Designing a minibinder against a Vgr related protein

The target is a Vgr related protein from Alphaproteobacteria.

Target sequence: MTARLLTRGEIALARSIYHDSIDLSVVEVRRRKWFPFQPRRTVMAPTGHIHFHPACPFWCEDFSRADLMLRGLFLHELCHVWQSQSGIFLPIRRHPFCRYSYSLKPGLRLPQYGLEQQAEIVRHAYLLREGAVVPGAPELEQYESLLAIFR

Starting binder sequence: MEVKVFDTLREARRFAERIVEEARRRGKEVEAYYDEDGNLWYEWDEHAAMVLEFNRKAYVVWM

Modelled complex:
């Protein structure tokens, strides 16, 4: 199939981070490019659905059963789904110099970080919850305070 | 990638049509089609333009 809804496992995984912040019932995982030039290994979620190049090696039938890297990727892209469902037209708000790296600063809330930084913060929080090492990452407690926005 | 926002889909379509007219004037063969979400696409060579509605606004995205 070239598109599917989320599996029950994927919904449970998504809810563990985003709770009710995303209308998961309408989210599609699509095995087709969003834009004609989408690179083979680039995953995009610009309008509330997750787009994979047909030859993308990261495609899964169920990300909740995939390895840790792919589960993190899925949660990263769902952050863009959240941003899109919040009314952000991601192509107009992104620019070629978007930062993925970040330094957590006391008192900043998640939306005050850049759009890609937000998605990476979520991904790293998930990795830390799963017991993985994220080099240079601060304590999980700091991430949990940022993720409180979803509760 | 370039993006422009419009108040109406009609305005967005007119803007995209000007891009396409320029391409056709240069001799390009422009393919036009609708995707599964109903968005209008134009493609020629290594270029593309898309017209869509999002959150009660219309957009043209092109490169």
């Amino acid at each position: 199939m070239t598109a599917r809804l989320l599996t029950r496992g994927e919904i449970a995984l998504a809810r563990s981070i985003y709770h009710d912040s995303i209308d998961l019932s309408v989210v599609e995982v699509r095995r087709r490019k969003w834009f004609p030039f989408q690179p083979r290994r680039t995953v995009m979620a610009p309008t509330g659905h997750i787009h994979f190049h047909p030859a993308c090696p990261f495609w899964c039938e169920d990300f909740s059963r995939a390895d840790l890297m792919l589960r993190g990727l899925f949660l990263h892209e769902l952050c863009h789904v959240w941003q899109s469902q919040s009314g952000i037209f991601l192509p107009i708000r992104r620019h070629p110099f978007c930062r993925y790296s970040y330094s957590l600063k006391p008192g900043l809330r998640l939306p005050q970080y850049g759009l890609e930084q937000q998605a990476e913060i979520v991904r790293h929080a998930y990795l830390l919850r799963e017991g993985a090492v994220v080099p240079g990452a601060p304590e999980l407690e700091q991430y949990e305070s940022l993720l409180a926005i979803f509760r | 990638m370039e993006v422009k926002v419009f108040d109406t889909l009609r305005e967005a379509r007119r803007f995209a049509e000007r891009i396409v007219e320029e391409a056709r004037r240069r001799g390009k063969e422009v393919e036009a089609y609708y995707d599964e979400d109903g968005n209008l696409w134009y493609e020629w060579d290594e270029h593309a333009a898309m017209v869509l509605e999002f959150n009660r606004k219309a957009y043209v995205v092109w490169m």

Every structure and binding outcome described here comes from computational prediction rather than measurement.

Mutant 1. The starting design is the first template, and its strand residue F54 rests against the target's S84, I88 and F89. Can we order F54H without worrying about losing binding? Prediction: No, binding likely drops, so the template is unchanged. Histidine cannot be placed reliably, which leaves its contacts unknown. Its smaller, more polar ring may be a poorer partner for the target's nonpolar I88 and F89.

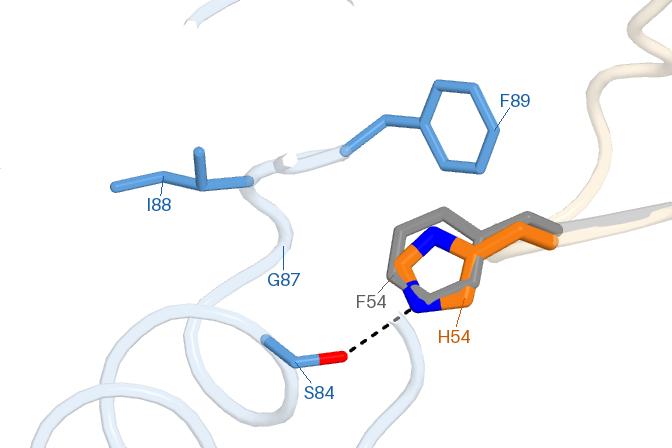
F54H near target residues S84, G87, I88 and F89, with the old side chain in gray, the new one in orange and the target's residues in blue. Each close-up shows one of several predicted models, with close polar atoms joined by dashes; only those that persist from model to model count as bonds in the text.

Mutant 2. F54I replaces the same ring, which meets the target's S84, I88 and F89, with a branched aliphatic side chain. What happens to binding if we go with it? Prediction: Binding gets weaker, and F54 stays. The position of isoleucine is uncertain, but the result suggests that being hydrophobic is not enough here. The reach or flat face of the ring may matter too.

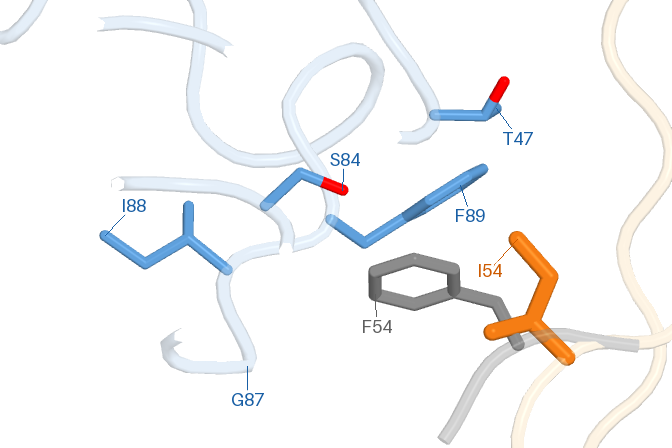
F54I with the target's T47, S84, G87, I88 and F89.

Mutant 3. F54Q puts a flexible amide where phenylalanine touches the target's S84, I88 and F89. How is binding affected? Prediction: Negatively, so the template keeps F54. There is no dependable picture of where glutamine sits. It is polar and has no ring, so it probably covers this patch less well.

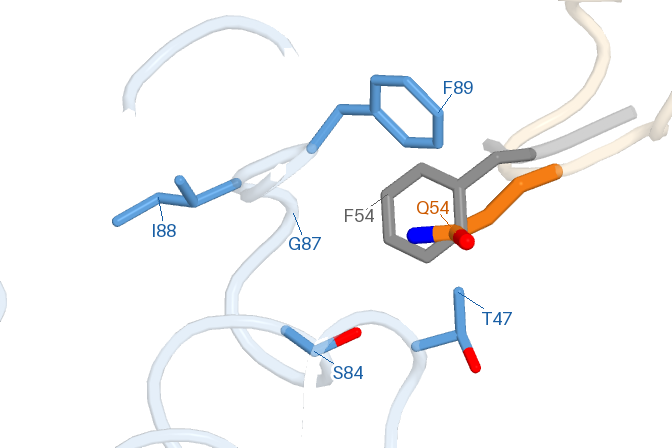
F54Q beside target residues T47, S84, G87, I88 and F89.

Mutant 4. D35N removes the charge from a residue on the binder's second strand that has no stable contact with the target. Does it compromise binding? Prediction: It doesn't; it strengthens it, and D35N enters the template. N35 only grazes the target's W34. Next door, the binder's E36 gains a hydrogen bond to the target's T2 and loses its salt bridge to the target's R32. The benefit may come from a shift in this acidic binder loop, though the contacts do not settle the cause.

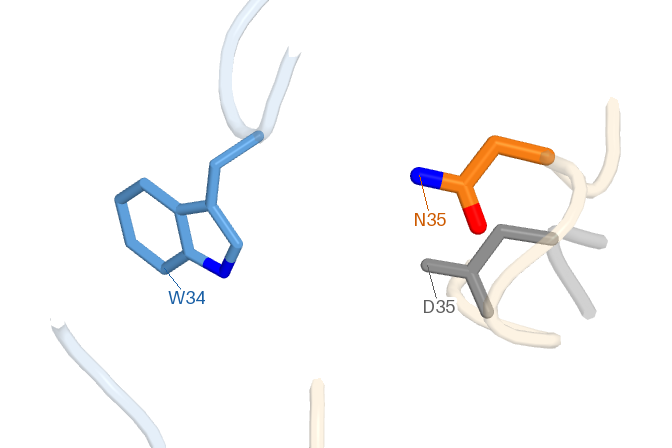
D35N and the target's W34.

Mutant 5. H47, on the binder's fourth strand, just brushes the target's F37. With H47R, does the binder become less sticky toward the target? Prediction: No, it is about equally sticky, and the template retains H47. Arginine makes the same faint contact, so its extra length and positive charge seem to find no use.

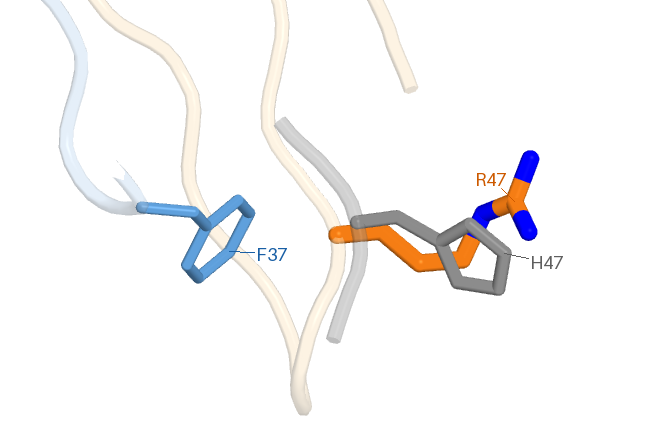
H47R next to the target's F37.

Mutant 6. E46D shortens a binder loop residue that lies at the fringe of the target's F37. Does it damage the interface? Prediction: No, binding likely holds, but the substitution is not carried forward. Aspartate also skims F37. Keeping the charge while trimming a marginal side chain probably changes little that the target can sense.

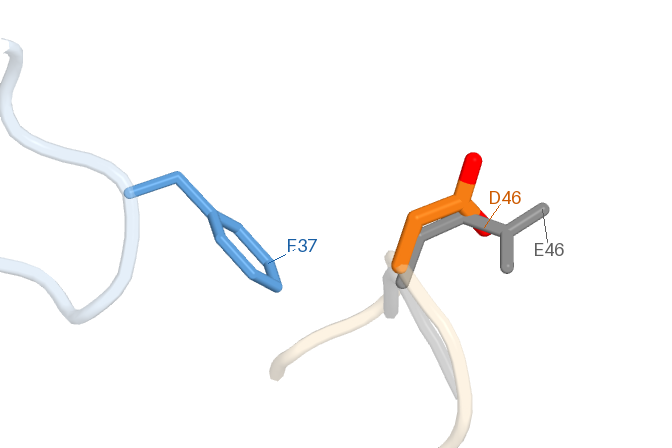
E46D next to the target's F37.

Mutant 7. E43, on the binder's third strand, lies against the target's P36. Can we order E43M without fear of losing binding? Prediction: Yes, binding should improve, and E43M joins D35N in the template. Methionine keeps the P36 contact. Elsewhere, the binder's E36 recovers its salt bridge with the target's R32, and the binder's D37 settles against that arginine. A nonpolar side chain plausibly suits a proline ring better than a carboxylate, which is costly to shield from water.

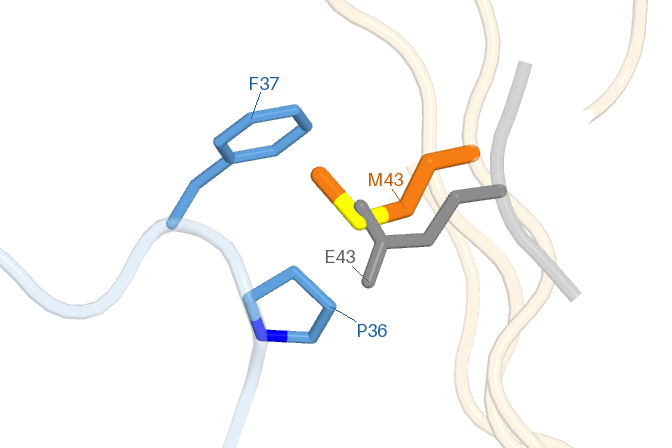
E43M with target residues P36 and F37.

Mutant 8. H47R now goes into the template carrying M43, where H47 still makes only glancing contact with the target's F37. What happens to binding this time? Prediction: Nothing really; it is roughly unchanged, and H47 stays. Arginine again hardly reaches F37. The binder's D37 stops leaning on the target's R32, apparently at little cost.

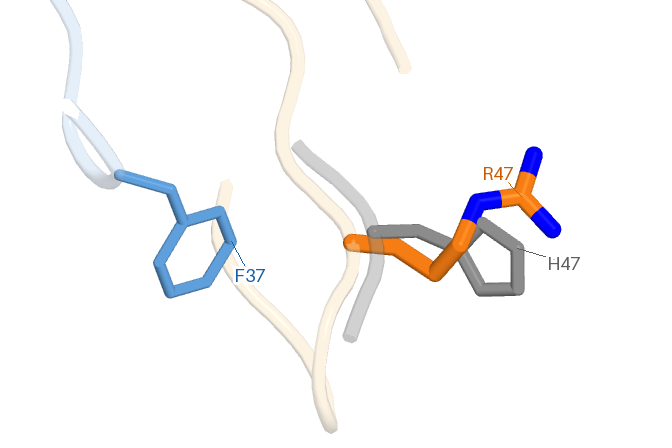
H47R shown with target residue F37.

Mutant 9. F54W enlarges the binder ring that, in this template, touches the target's T47, S84 and F89. How is binding affected? Prediction: It isn't, really, so F54 remains. Tryptophan keeps those partners, extends to the target's G87 and I88, and forms a hydrogen bond to the backbone of T47. Meanwhile, the binder's E36 loses its salt bridge to the target's R32. A large aromatic side chain appears to be what this site needs, but added contacts do not automatically bring better predicted binding.

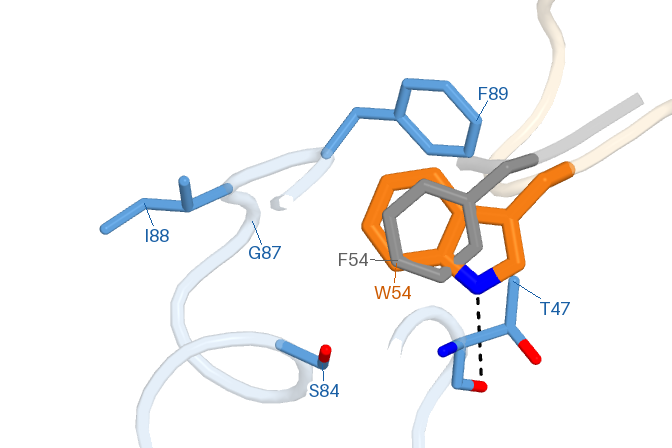
F54W among the target's T47, S84, G87, I88 and F89.

Mutant 10. M63, the binder's last residue, sits on its fifth strand against the target's F35 and F37. Does M63Y compromise binding? Prediction: Yes, binding is severely compromised, and the template keeps M63. Tyrosine still contacts both phenylalanines, while the salt bridge from the binder's E36 to the target's R32 disappears. That bridge also goes in mutants 4 and 9 without a net penalty, so the contacts do not explain the large drop. Perhaps flexible methionine fits against these rings in a way that rigid, bulkier tyrosine cannot.

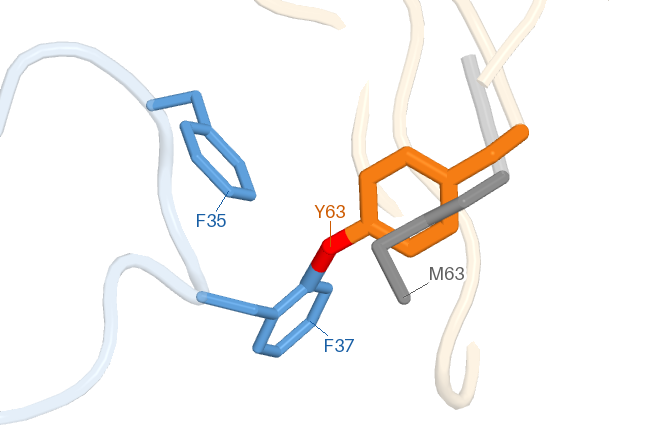
M63Y with the target's F35 and F37.

Mutant 11. F54N puts a short amide in place of the binder ring that meets the target's T47, S84 and F89. With this variant, does the binder become less sticky? Prediction: Yes, far less sticky, and F54 is retained. Asparagine has no reliably modelled position. Being both small and polar, it presumably lacks what phenylalanine and tryptophan share, a broad hydrophobic face that histidine, isoleucine and glutamine also fail to match.

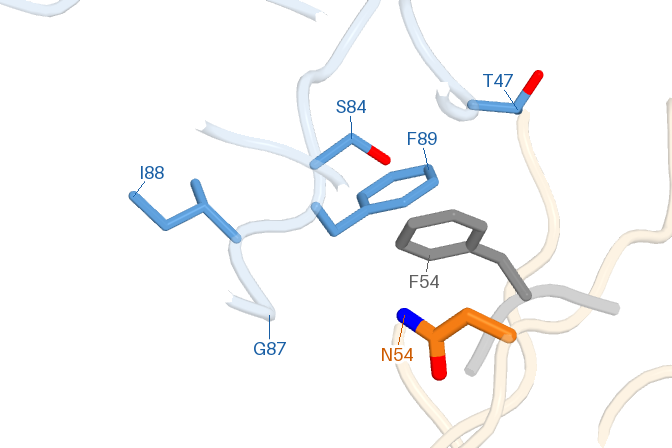
F54N near target residues T47, S84, G87, I88 and F89.

Mutant 12. M43Q exchanges the binder methionine lying on the target's P36 for a polar residue of similar length. Does it damage the interface? Prediction: Yes, binding likely suffers, so M43 stays. Glutamine still contacts P36. The binder's V3 gains contact with the target's I92, while the binder's D37 no longer rests on the target's R32. Since both glutamate and neutral glutamine trail methionine, the advantage probably lies in nonpolar character, beyond the mere absence of charge.

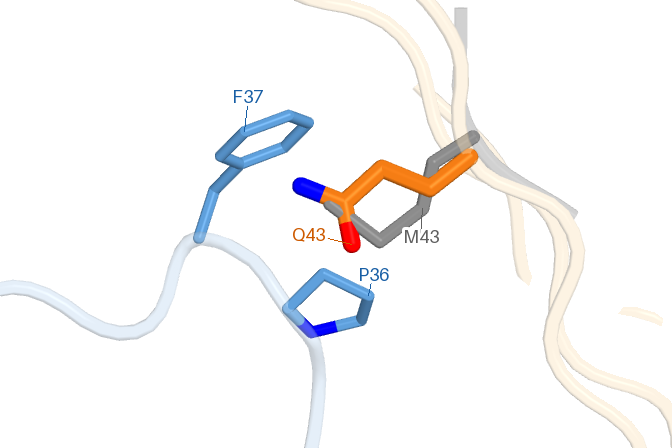
M43Q beside the target's P36 and F37.

Mutant 13. V5, on the binder's first strand, has no lasting contact with the target. Can we order V5E without risking a loss of binding? Prediction: Yes, binding should improve, and V5E is added to the template. Glutamate only brushes the target's I92, but the binder's V3 now sits against I92, and its N55 forms a hydrogen bond to the backbone of the target's G87. The binder's E36 gives up its close packing with the target's T2 and its salt bridge to R32, and the binder's D37 eases off R32. The gain may be indirect, with the binder seating better along the target's stretch from G87 to I92.

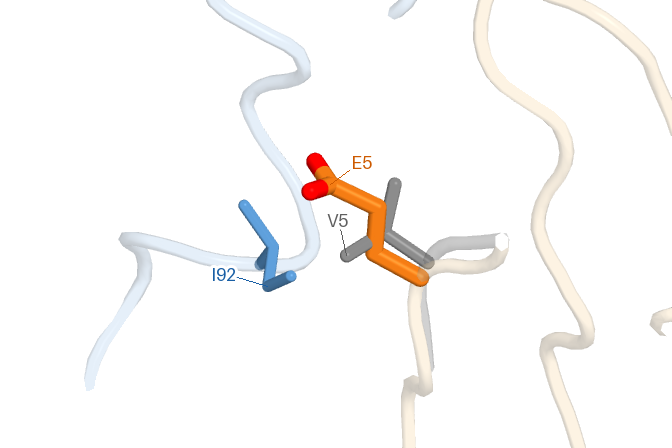
V5E and target residue I92.

Mutant 14. E46D now goes into the template carrying E5, where the binder's E46 still scarcely meets the target's F37. What happens to binding if we go with it? Prediction: Very little; it stays roughly the same, and E46 is kept. Aspartate makes the same light contact, again suggesting that the length of this acidic side chain hardly matters.

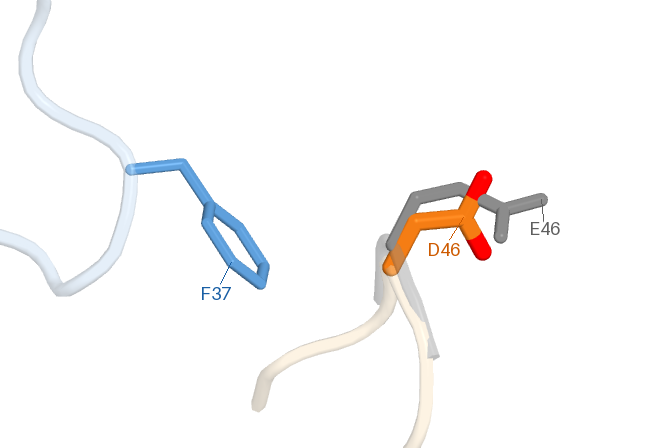
E46D shown with target residue F37.

Mutant 15. W41, on the binder's third strand, presses against the target's F35 and P36. How is binding affected by W41V, which makes the side chain much smaller? Prediction: Positively, and W41V becomes part of the template. Valine only grazes P36, while the binder's V61 gains contact with the target's W34. Removing the bulky ring may let this target loop settle closer to the binder's strands. Valine also favors strand conformations, which could contribute.

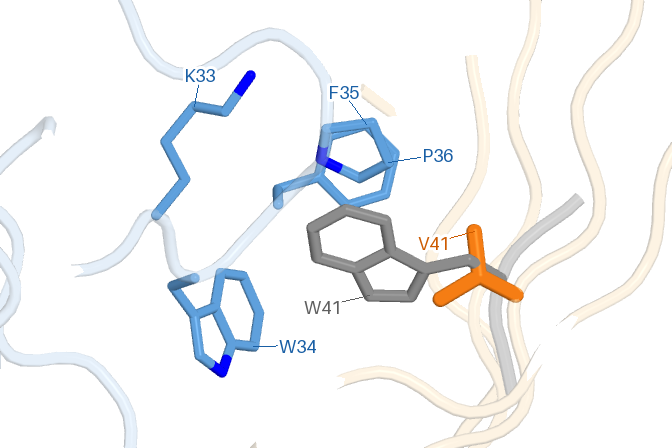
W41V with the target's K33, W34, F35 and P36.

Mutant 16. Y33, on the binder's second strand, lightly touches the target's P36. Does Y33D compromise binding? Prediction: Yes, binding is compromised, and Y33 stays. Aspartate makes no consistent contact with the target. Losing so faint a touch is a thin explanation, and the cost may instead come from placing a charge near a nonpolar loop, or from aspartate's poor fit to strands.

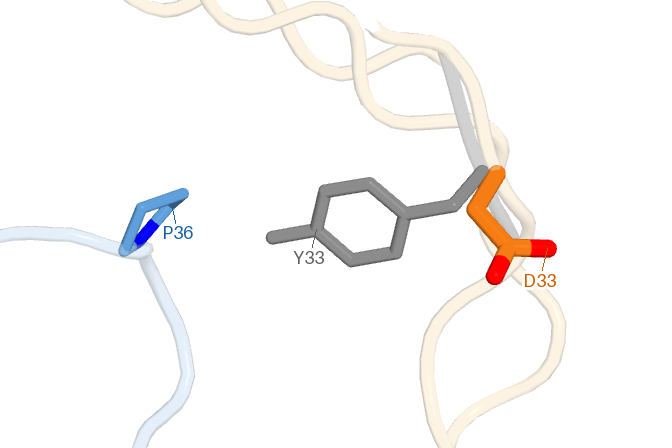
Y33D and the target's P36.

The best design overall is mutant 15, which carries V5E, D35N, W41V and E43M. It is predicted to bind far better than the starting design, and its interface is modelled with confidence.

Final binder sequence: MEVKEFDTLREARRFAERIVEEARRRGKEVEAYYNEDGNLVYMWDEHAAMVLEFNRKAYVVWM

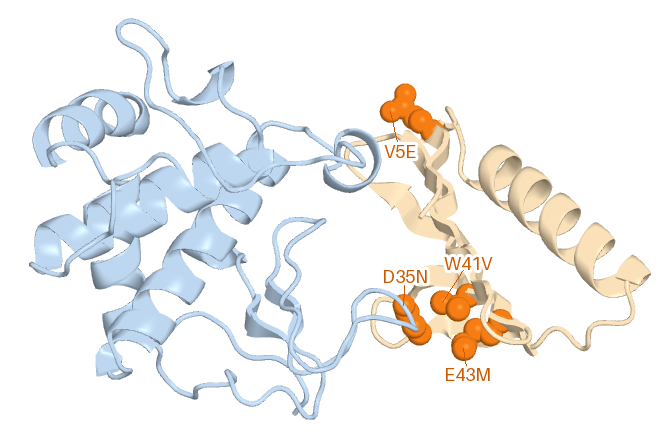
The whole final complex, with the target in pale blue, the binder in pale orange and the side chains that differ from the start as orange spheres.

Against this target, the predictions favor a binder whose strands lay nonpolar side chains over two hydrophobic patches. The target's loop from W34 to F37 is covered by the binder's M1, M43, A48, M50, V61 and M63. Here methionine is preferred to glutamate or glutamine at binder position 43, and strongly preferred to tyrosine at 63, while compact valine does better than tryptophan at 41. The other patch, centered on the target's F89, is met by the binder's V3, L52, F54, Y59 and V61. Position 54 calls for a large aromatic ring, either phenylalanine or tryptophan. The remaining nonpolar positions are untested, so their roles rest on modelled contacts alone.

Polar contacts complete the interface. The binder's N55 and E36 form hydrogen bonds to the target's G87 backbone and T2 respectively, and the binder's D37 makes salt bridges with the target's R30 and R32. At the binder's margins, the predictions favor glutamate over valine at 5 and asparagine over aspartate at 35, and they are indifferent to E46D and H47R. They argue against smaller or polar replacements for F54, polar side chains at 43, tyrosine at 63 and aspartate at 33.